# Side-chain swaps in a minibinder against a Chloroflexota hypoxanthine phosphoribosyltransferase

Target sequence: MGKYGFGPLADAPIEGTGKILFSEEVVQTRVEELAKEITKDYEGEEPVLIGVLRGVVVFMADLMRSIDLDLQIEFMEITHYGEETDGGIEVLRDSLTELKGKHVIIVEDIVDTGLTLRYLVEHLQAKEPASIKICTLLDKPVRRMAGIPIGYVGFEIPDEFLVGYGLDYMGKFRNLPHLAILNRTEPKAVPQR

Starting minibinder, 63 residues: QSVGGLTPEELRQRLYTELVQAAARAMREAEDDEDLQERVFEQFYEGLDAIDEFVDAVEAALQ

Predicted complex (target, then binder):
Amino acid sequence: MGKYGFGPLADAPIEGTGKILFSEEVVQTRVEELAKEITKDYEGEEPVLIGVLRGVVVFMADLMRSIDLDLQIEFMEITHYGEETDGGIEVLRDSLTELKGKHVIIVEDIVDTGLTLRYLVEHLQAKEPASIKICTLLDKPVRRMAGIPIGYVGFEIPDEFLVGYGLDYMGKFRNLPHLAILNRTEPKAVPQR
Amino acid sequence: QSVGGLTPEELRQRLYTELVQAAARAMREAEDDEDLQERVFEQFYEGLDAIDEFVDAVEAALQ
């Protein structure tokens, strides 16, 4: 368990979910703290935030609104063919903004293995940005396979399957304003990527 | 060059900002309706493409 505990609705049932790990208030407060850190670190700059689709849209919308800087936003989408680790990665949508000389912040909703992130960093480095840093709402380092330093971490989480705030299970729960652990009565661990 | 005081890239950024904010609101208002959530994402992707095409056309007209 990270430094952020369960929310005020922890014992209230939510359809098909277990405990609320982070309440709406805790999530929003943490997003604001991340935004303040980024604002301070990039003062005088105009960073480019690159959201890695799909679930990140919710986090991206809140994060960008809270950063007190002129900034640019972009979106990328990456997929995997088959079940290979980093083989068969395809860029479905690439950045259209020229990144040469730009300060880039990759925005993710969750990082566990880090394989997609490693590929993305290498891909973007070829575009010669001035810098690349990573901001993730959720970090699940127990699942880590690729050692990529993460500059901004919202919450370090245990090896649990989380839903809410854009994260889904089978298309459900994305709309929850909080982050909850999926009910453990589901079978074996399901990758969240 | 500009249109209404915005360069093409500034226009793209303004439109992207509005689109992502609208998509996030729509997602928060979608219940456990998987079809609605997928339509929000589909429209978000289509919106990005439409913005890109519009901005490219504006840029070409300014040259």

The target is hypoxanthine phosphoribosyltransferase, a purine salvage enzyme, from Chloroflexota. The binder lays two helices across a hydrophobic patch formed by target Leu53, Val57, Val58, Met64, Ile73 and Phe75. Charged target residues border the patch, including Arg54, Glu77 and Arg93, and the turn between the binder helices meets a target loop running from Met170 to Pro177.

All structures and binding changes here come from computational prediction, with nothing measured in the lab. Each variant is built on and compared with the reference, meaning the best design so far.

## 1. Threonine 17 to valine

Swapping threonine 17 to valine in the binder's first helix improves predicted binding. Both side chains rest against target Met64, but valine has a methyl in place of the hydroxyl, which probably suits this nonpolar neighbour better. Nearby, binder Val20 gains contact with target Ala61, and binder Gln21 with target Met64. This variant becomes the reference.

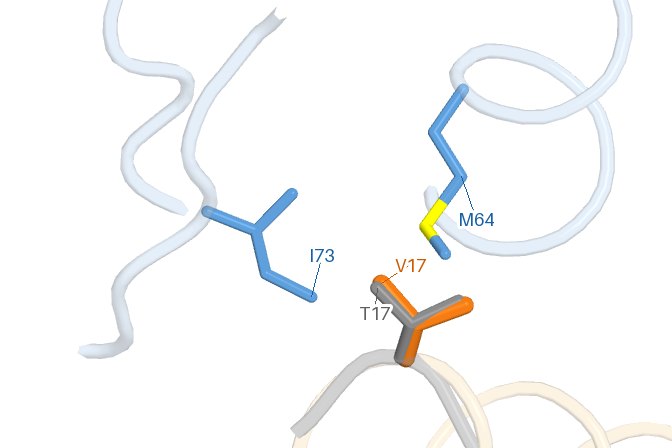
Threonine 17 to valine beside target Met64 and Ile73, with the old side chain gray, the new one orange and target residues blue. These views use one predicted model apiece and draw its polar contacts as dashes; the text counts only contacts that most of the models share.

## 2. Glutamine 37 to asparagine

Predicted binding is reduced by swapping glutamine 37 to asparagine in the second helix. Glutamine lies against target Arg174, whereas asparagine instead hydrogen bonds to the backbone of target Gly171. The amide is retained on a shorter side chain, so reach may be what matters. Gln37 stays.

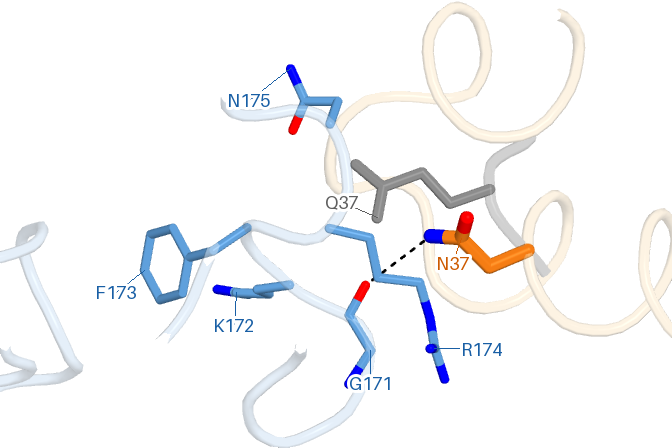
Glutamine 37 to asparagine beside the target loop from Gly171 to Asn175.

## 3. Arginine 28 to leucine and aspartate 32 to tyrosine

This variant pairs arginine 28 to leucine with aspartate 32 to tyrosine, and predicted binding is reduced. In the first helix, Leu28 trades a salt bridge with target Asp62 for packing against target Val58 and Asn175. In the binder's loop, Asp32 only grazes target Asn175, while Tyr32 meets target Phe173, Asn175 and Leu176. The added packing may not repay the lost charge pair, but either swap could be responsible. Neither is kept.

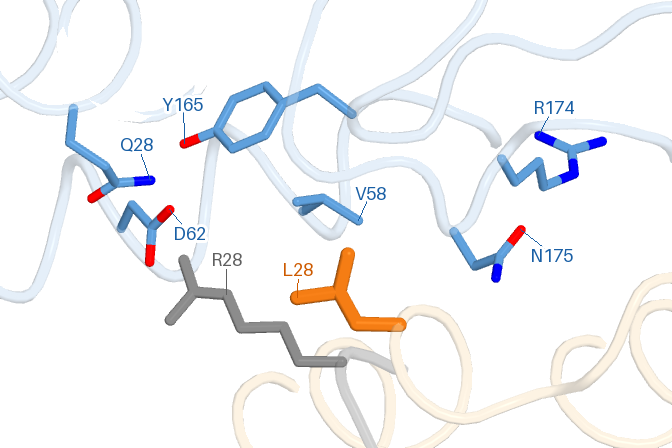
Arginine 28 to leucine, with target residues including Val58, Asp62 and Asn175.

## 4. Aspartate 32 to proline

Swapping aspartate 32 to proline leaves predicted binding essentially unchanged. Aspartate's marginal contact with target Asn175 gives way to no lasting contact at all, suggesting that the original side chain contributes little. The reference keeps Asp32.

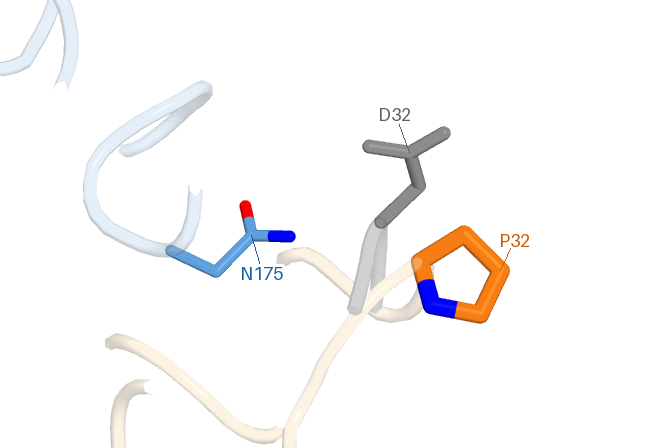
Aspartate 32 to proline near target Asn175.

## 5. Phenylalanine 41 to leucine

With the swap of phenylalanine 41 to leucine in the second helix, predicted binding is improved. Both residues sit against target Arg54 and Arg174, and the smaller leucine may fit more comfortably along their nonpolar stems. Binder Arg28 loses its salt bridge with target Asp62, so that pairing appears dispensable. The reference now carries Val17 and Leu41.

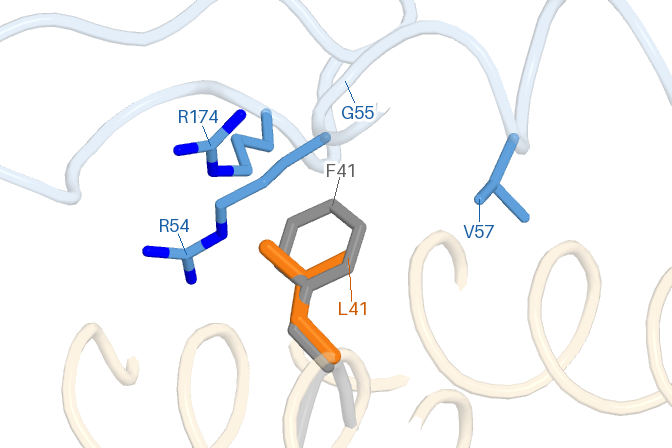
Phenylalanine 41 to leucine among target Arg54, Gly55, Val57 and Arg174.

## 6. Methionine 27 to serine

Changing methionine 27 to serine sharply reduces predicted binding. In the reference, methionine extends from the first helix to target Arg174 and Asn175. The variant cannot be placed reliably on the target, so its contacts are unknown. Serine is probably too short and polar to fill the same space, and the swap is dropped.

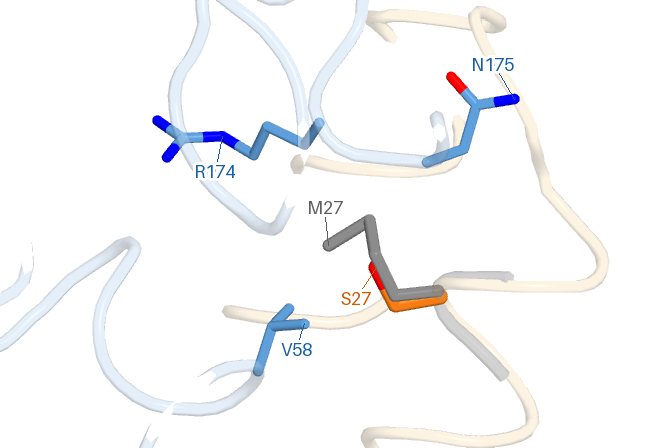
Methionine 27 to serine, overlaid on the reference pose beside target Val58, Arg174 and Asn175.

## 7. Glutamate 34 to glutamine

Predicted binding is about the same after swapping glutamate 34 to glutamine, early in the second helix. Glutamate forms a salt bridge with target Lys172. Glutamine gives up the charge but still touches that lysine, meets target Gly171 and hydrogen bonds to the backbone of target Met170. The gains and loss plausibly cancel, and Glu34 stays.

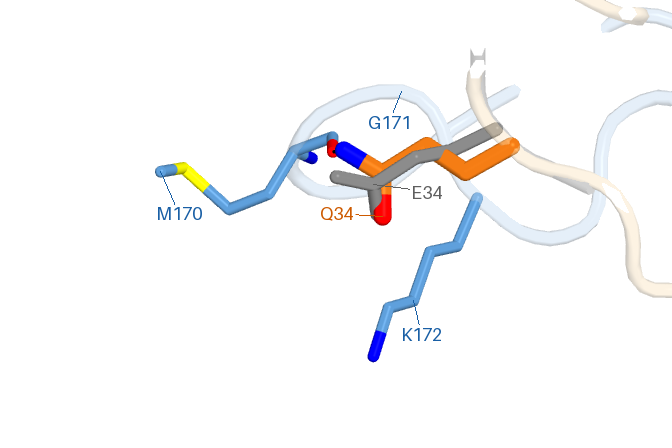
Glutamate 34 to glutamine beside target Met170, Gly171 and Lys172.

## 8. Arginine 12 to histidine

The swap is arginine 12 to histidine in the first helix, and predicted binding is greatly reduced. Either residue only brushes target Leu96, and binder Val20 gains a contact with target Val57. These contacts do not explain the loss. The reference retains Arg12.

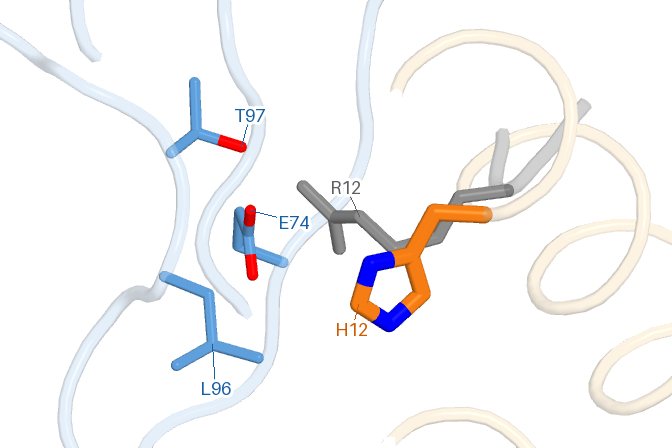
Arginine 12 to histidine near target Glu74, Leu96 and Thr97.

## 9. Valine 20 to serine and phenylalanine 44 to arginine

Together, valine 20 to serine and phenylalanine 44 to arginine strongly reduce predicted binding. In the reference, Val20 covers target Ala61, Met64 and Phe75, while Phe44 covers target Leu53, Val57 and Phe75 from the other helix. No dependable bound arrangement emerges for the variant. Burying a hydroxyl and a charge on this hydrophobic patch is likely costly, though their effects cannot be separated. Both swaps are discarded.

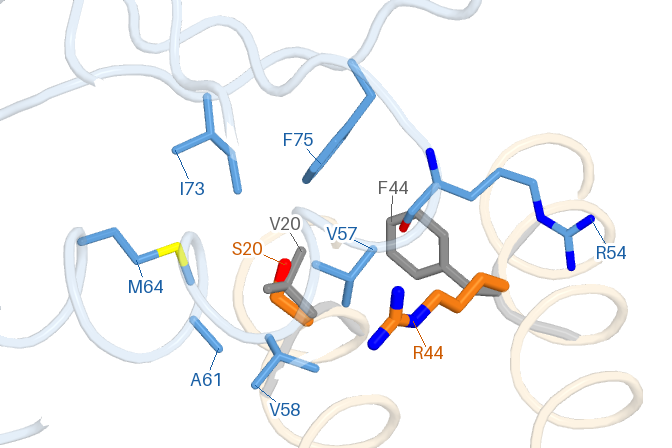
Valine 20 to serine and phenylalanine 44 to arginine, overlaid on the reference pose near target Val57, Ala61, Met64 and Phe75.

## 10. Leucine 48 to aspartate

Predicted binding is greatly reduced on changing leucine 48 to aspartate. From the second helix, leucine contacts target Phe75 and Arg93; with aspartate, the binder's placement is uncertain. A carboxylate could in principle pair with the arginine, but it probably makes a poor partner for the aromatic ring. The reference stands.

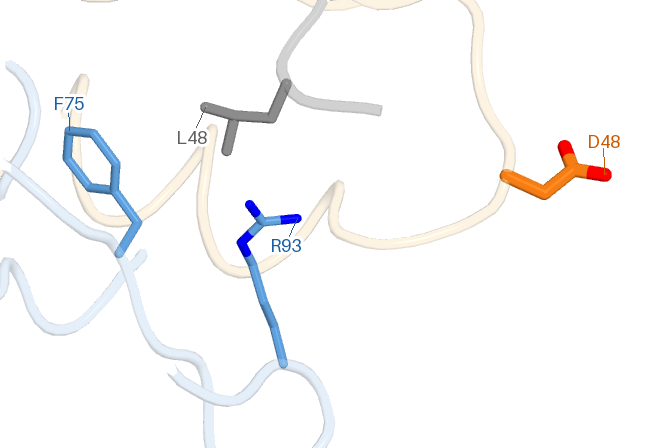
Leucine 48 to aspartate, overlaid on the reference pose beside target Phe75 and Arg93.

## 11. Leucine 48 to isoleucine

Swapping leucine 48 to isoleucine also reduces predicted binding by a wide margin. Isoleucine still meets target Phe75 but contacts target Leu53 in place of Arg93, and binder Tyr16 gains contact with target Phe75. Hydrophobicity alone seems insufficient: branching closer to the backbone may put the bulk in a less useful place. Leu48 stays.

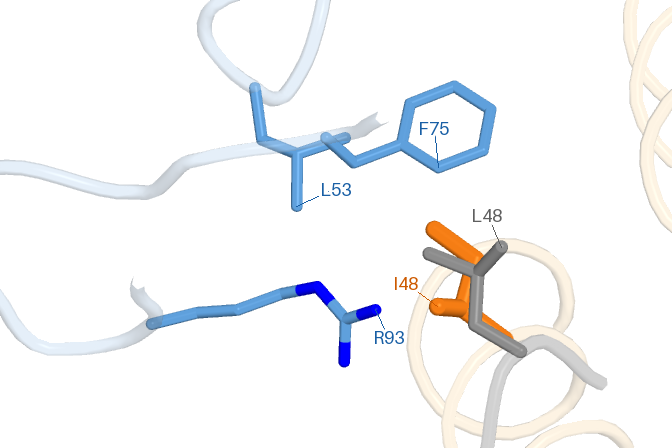
Leucine 48 to isoleucine among target Leu53, Phe75 and Arg93.

## 12. Leucine 41 to valine

This variant changes leucine 41 to valine, and predicted binding is sharply reduced. Valine keeps the same target partners, Arg54 and Arg174. Binder Glu38 gains contact with target Gly171 and a salt bridge with Arg174, but also approaches the like charge of target Asp168. Since leucine outperforms both phenylalanine and valine, an intermediate size may fit best. Leu41 is retained.

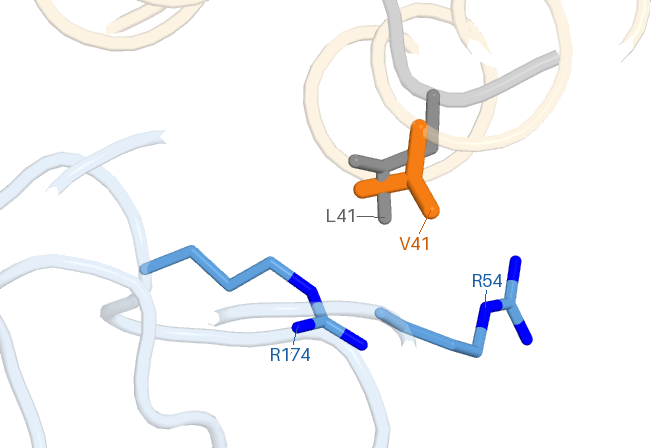
Leucine 41 to valine beside target Arg54 and Arg174.

## 13. Valine 17 to alanine and glutamine 37 to serine

Combining valine 17 to alanine with glutamine 37 to serine leaves predicted binding much reduced. Ala17 scarcely reaches target Met64, where valine sits firmly. In the current reference, Gln37 hydrogen bonds to target Asn175 and the Arg174 backbone, while Ser37 only skims that loop. Elsewhere, binder Phe44 loses target Leu53, and binder Tyr45 loses its hydrogen bond to target Glu77. Either shortened side chain could loosen the interface, and neither is kept.

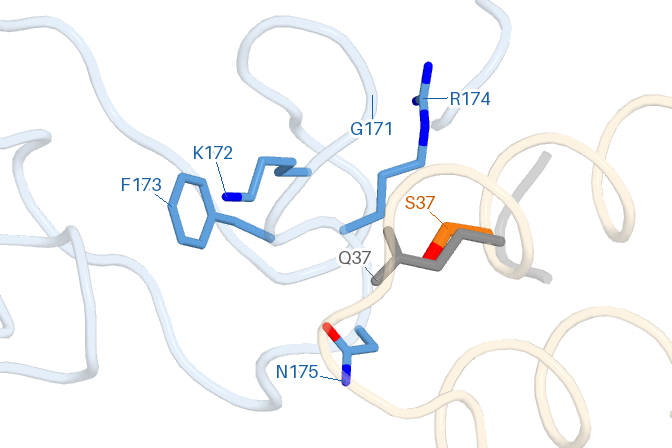
Glutamine 37 to serine beside target residues Gly171 through Asn175.

## 14. Glutamine 37 to isoleucine and tyrosine 45 to phenylalanine

With glutamine 37 to isoleucine and tyrosine 45 to phenylalanine, predicted binding is heavily reduced. The swaps remove the amide that bonds to target Arg174 and Asn175 and the hydroxyl that bonds to target Glu77. The modelled complex is too uncertain to show new contacts. Lost hydrogen bonding is a plausible cause, with each swap's share unknown. The reference stands.

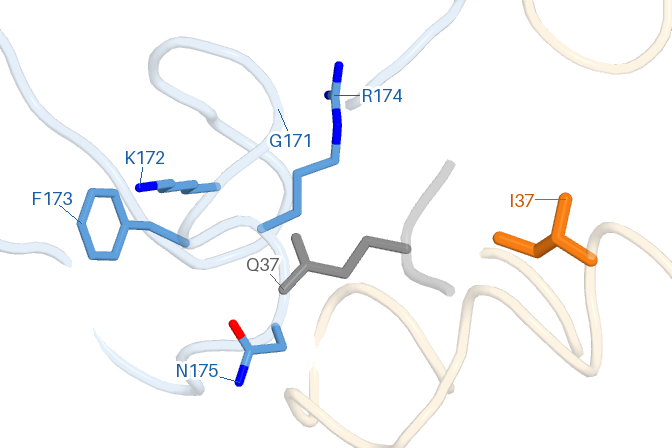
Glutamine 37 to isoleucine, overlaid on the reference pose beside target Gly171 through Asn175.

## 15. Aspartate 32 to asparagine and tyrosine 45 to arginine

Pairing aspartate 32 to asparagine with tyrosine 45 to arginine improves predicted binding. Where aspartate hardly engages the target, Asn32 lies against target Lys172 and Phe173 and hydrogen bonds to the latter's backbone. Arg45 gives up tyrosine's packing on target Leu53 and Arg54 and replaces the hydrogen bond to target Glu77 with a salt bridge. It also contacts target Arg93, despite their like charges. Closer loop contact, the new charge pair or both may account for the gain. Both swaps enter the reference.

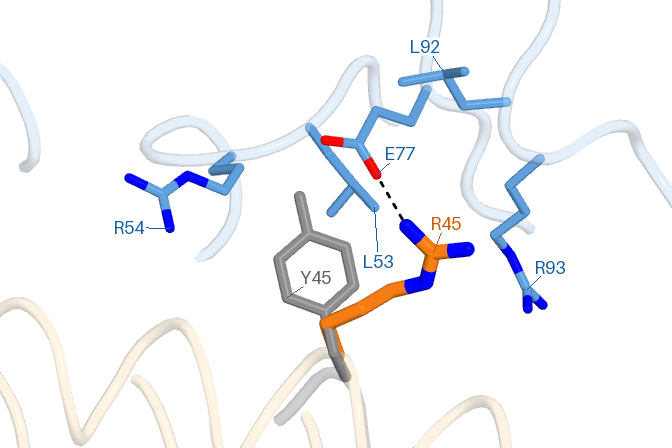
Tyrosine 45 to arginine among target Leu53, Arg54, Glu77, Leu92 and Arg93.

## 16. Glutamine 21 to methionine

Predicted binding is effectively unchanged by swapping glutamine 21 to methionine in the first helix. Glutamine touches target Met64, and methionine extends this to target Ala61 and Arg65. The broader contact brings no evident benefit, so Gln21 stays.

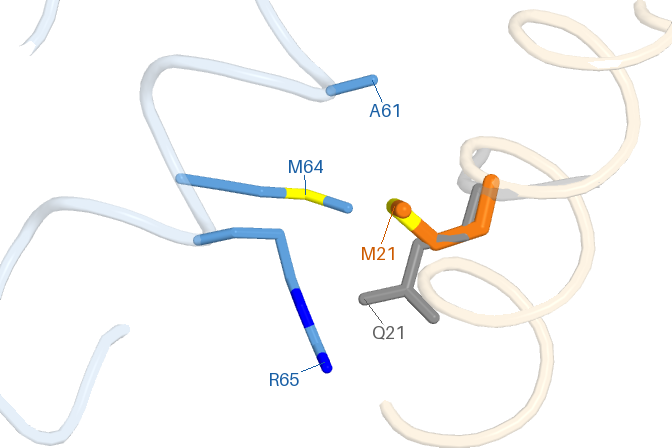
Glutamine 21 to methionine beside target Ala61, Met64 and Arg65.

## The resulting design

The best design carries threonine 17 to valine, aspartate 32 to asparagine, phenylalanine 41 to leucine and tyrosine 45 to arginine. Its predicted binding is greatly improved over the start, and its interface is modelled with confidence.

Final sequence: QSVGGLTPEELRQRLYVELVQAAARAMREAENDEDLQERVLEQFREGLDAIDEFVDAVEAALQ

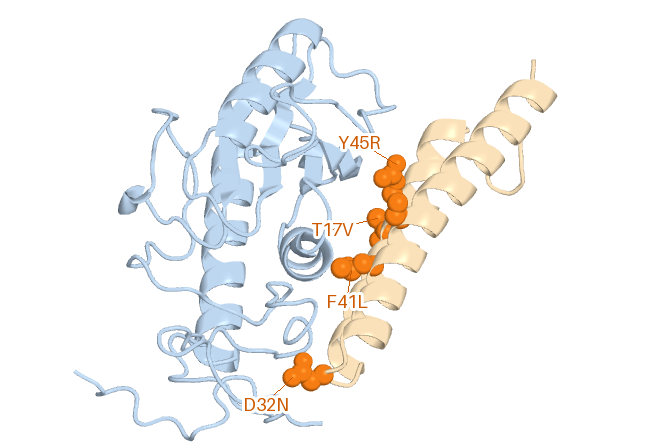
The whole final complex, with the target pale blue, the binder pale orange and side chains that differ from the start as orange spheres.

## What this target wants from a binder

The predictions favor a hydrophobic binder face with closely fitted shapes. Binder Val17 and Val20 cover target Met64, while binder Phe44 and Leu48 meet target Phe75. Binder Met27 reaches toward target Arg174, and leucine is the best residue tried at binder position 41, against target Arg54 and Arg174.

Around this face, they favor polar groups that reach their partners. Binder Gln37 hydrogen bonds to the target loop at Phe173 to Asn175. Binder Asn32, on the same loop, and binder Arg45, opposite target Glu77, are supported only as a pair. Salt bridges from binder Glu38 to target Arg54, and from binder Asp49 and Asp52 to target Arg93, are present but untested.

The predictions argue against putting polar or charged residues on the hydrophobic face, shortening binder Met27 or Gln37, and using valine at position 41 or isoleucine at 48. They also favor arginine over histidine at binder position 12, despite its scant contact. Binder positions 21 and 34 tolerate the swaps tried, but extra contacts there do not improve predicted binding.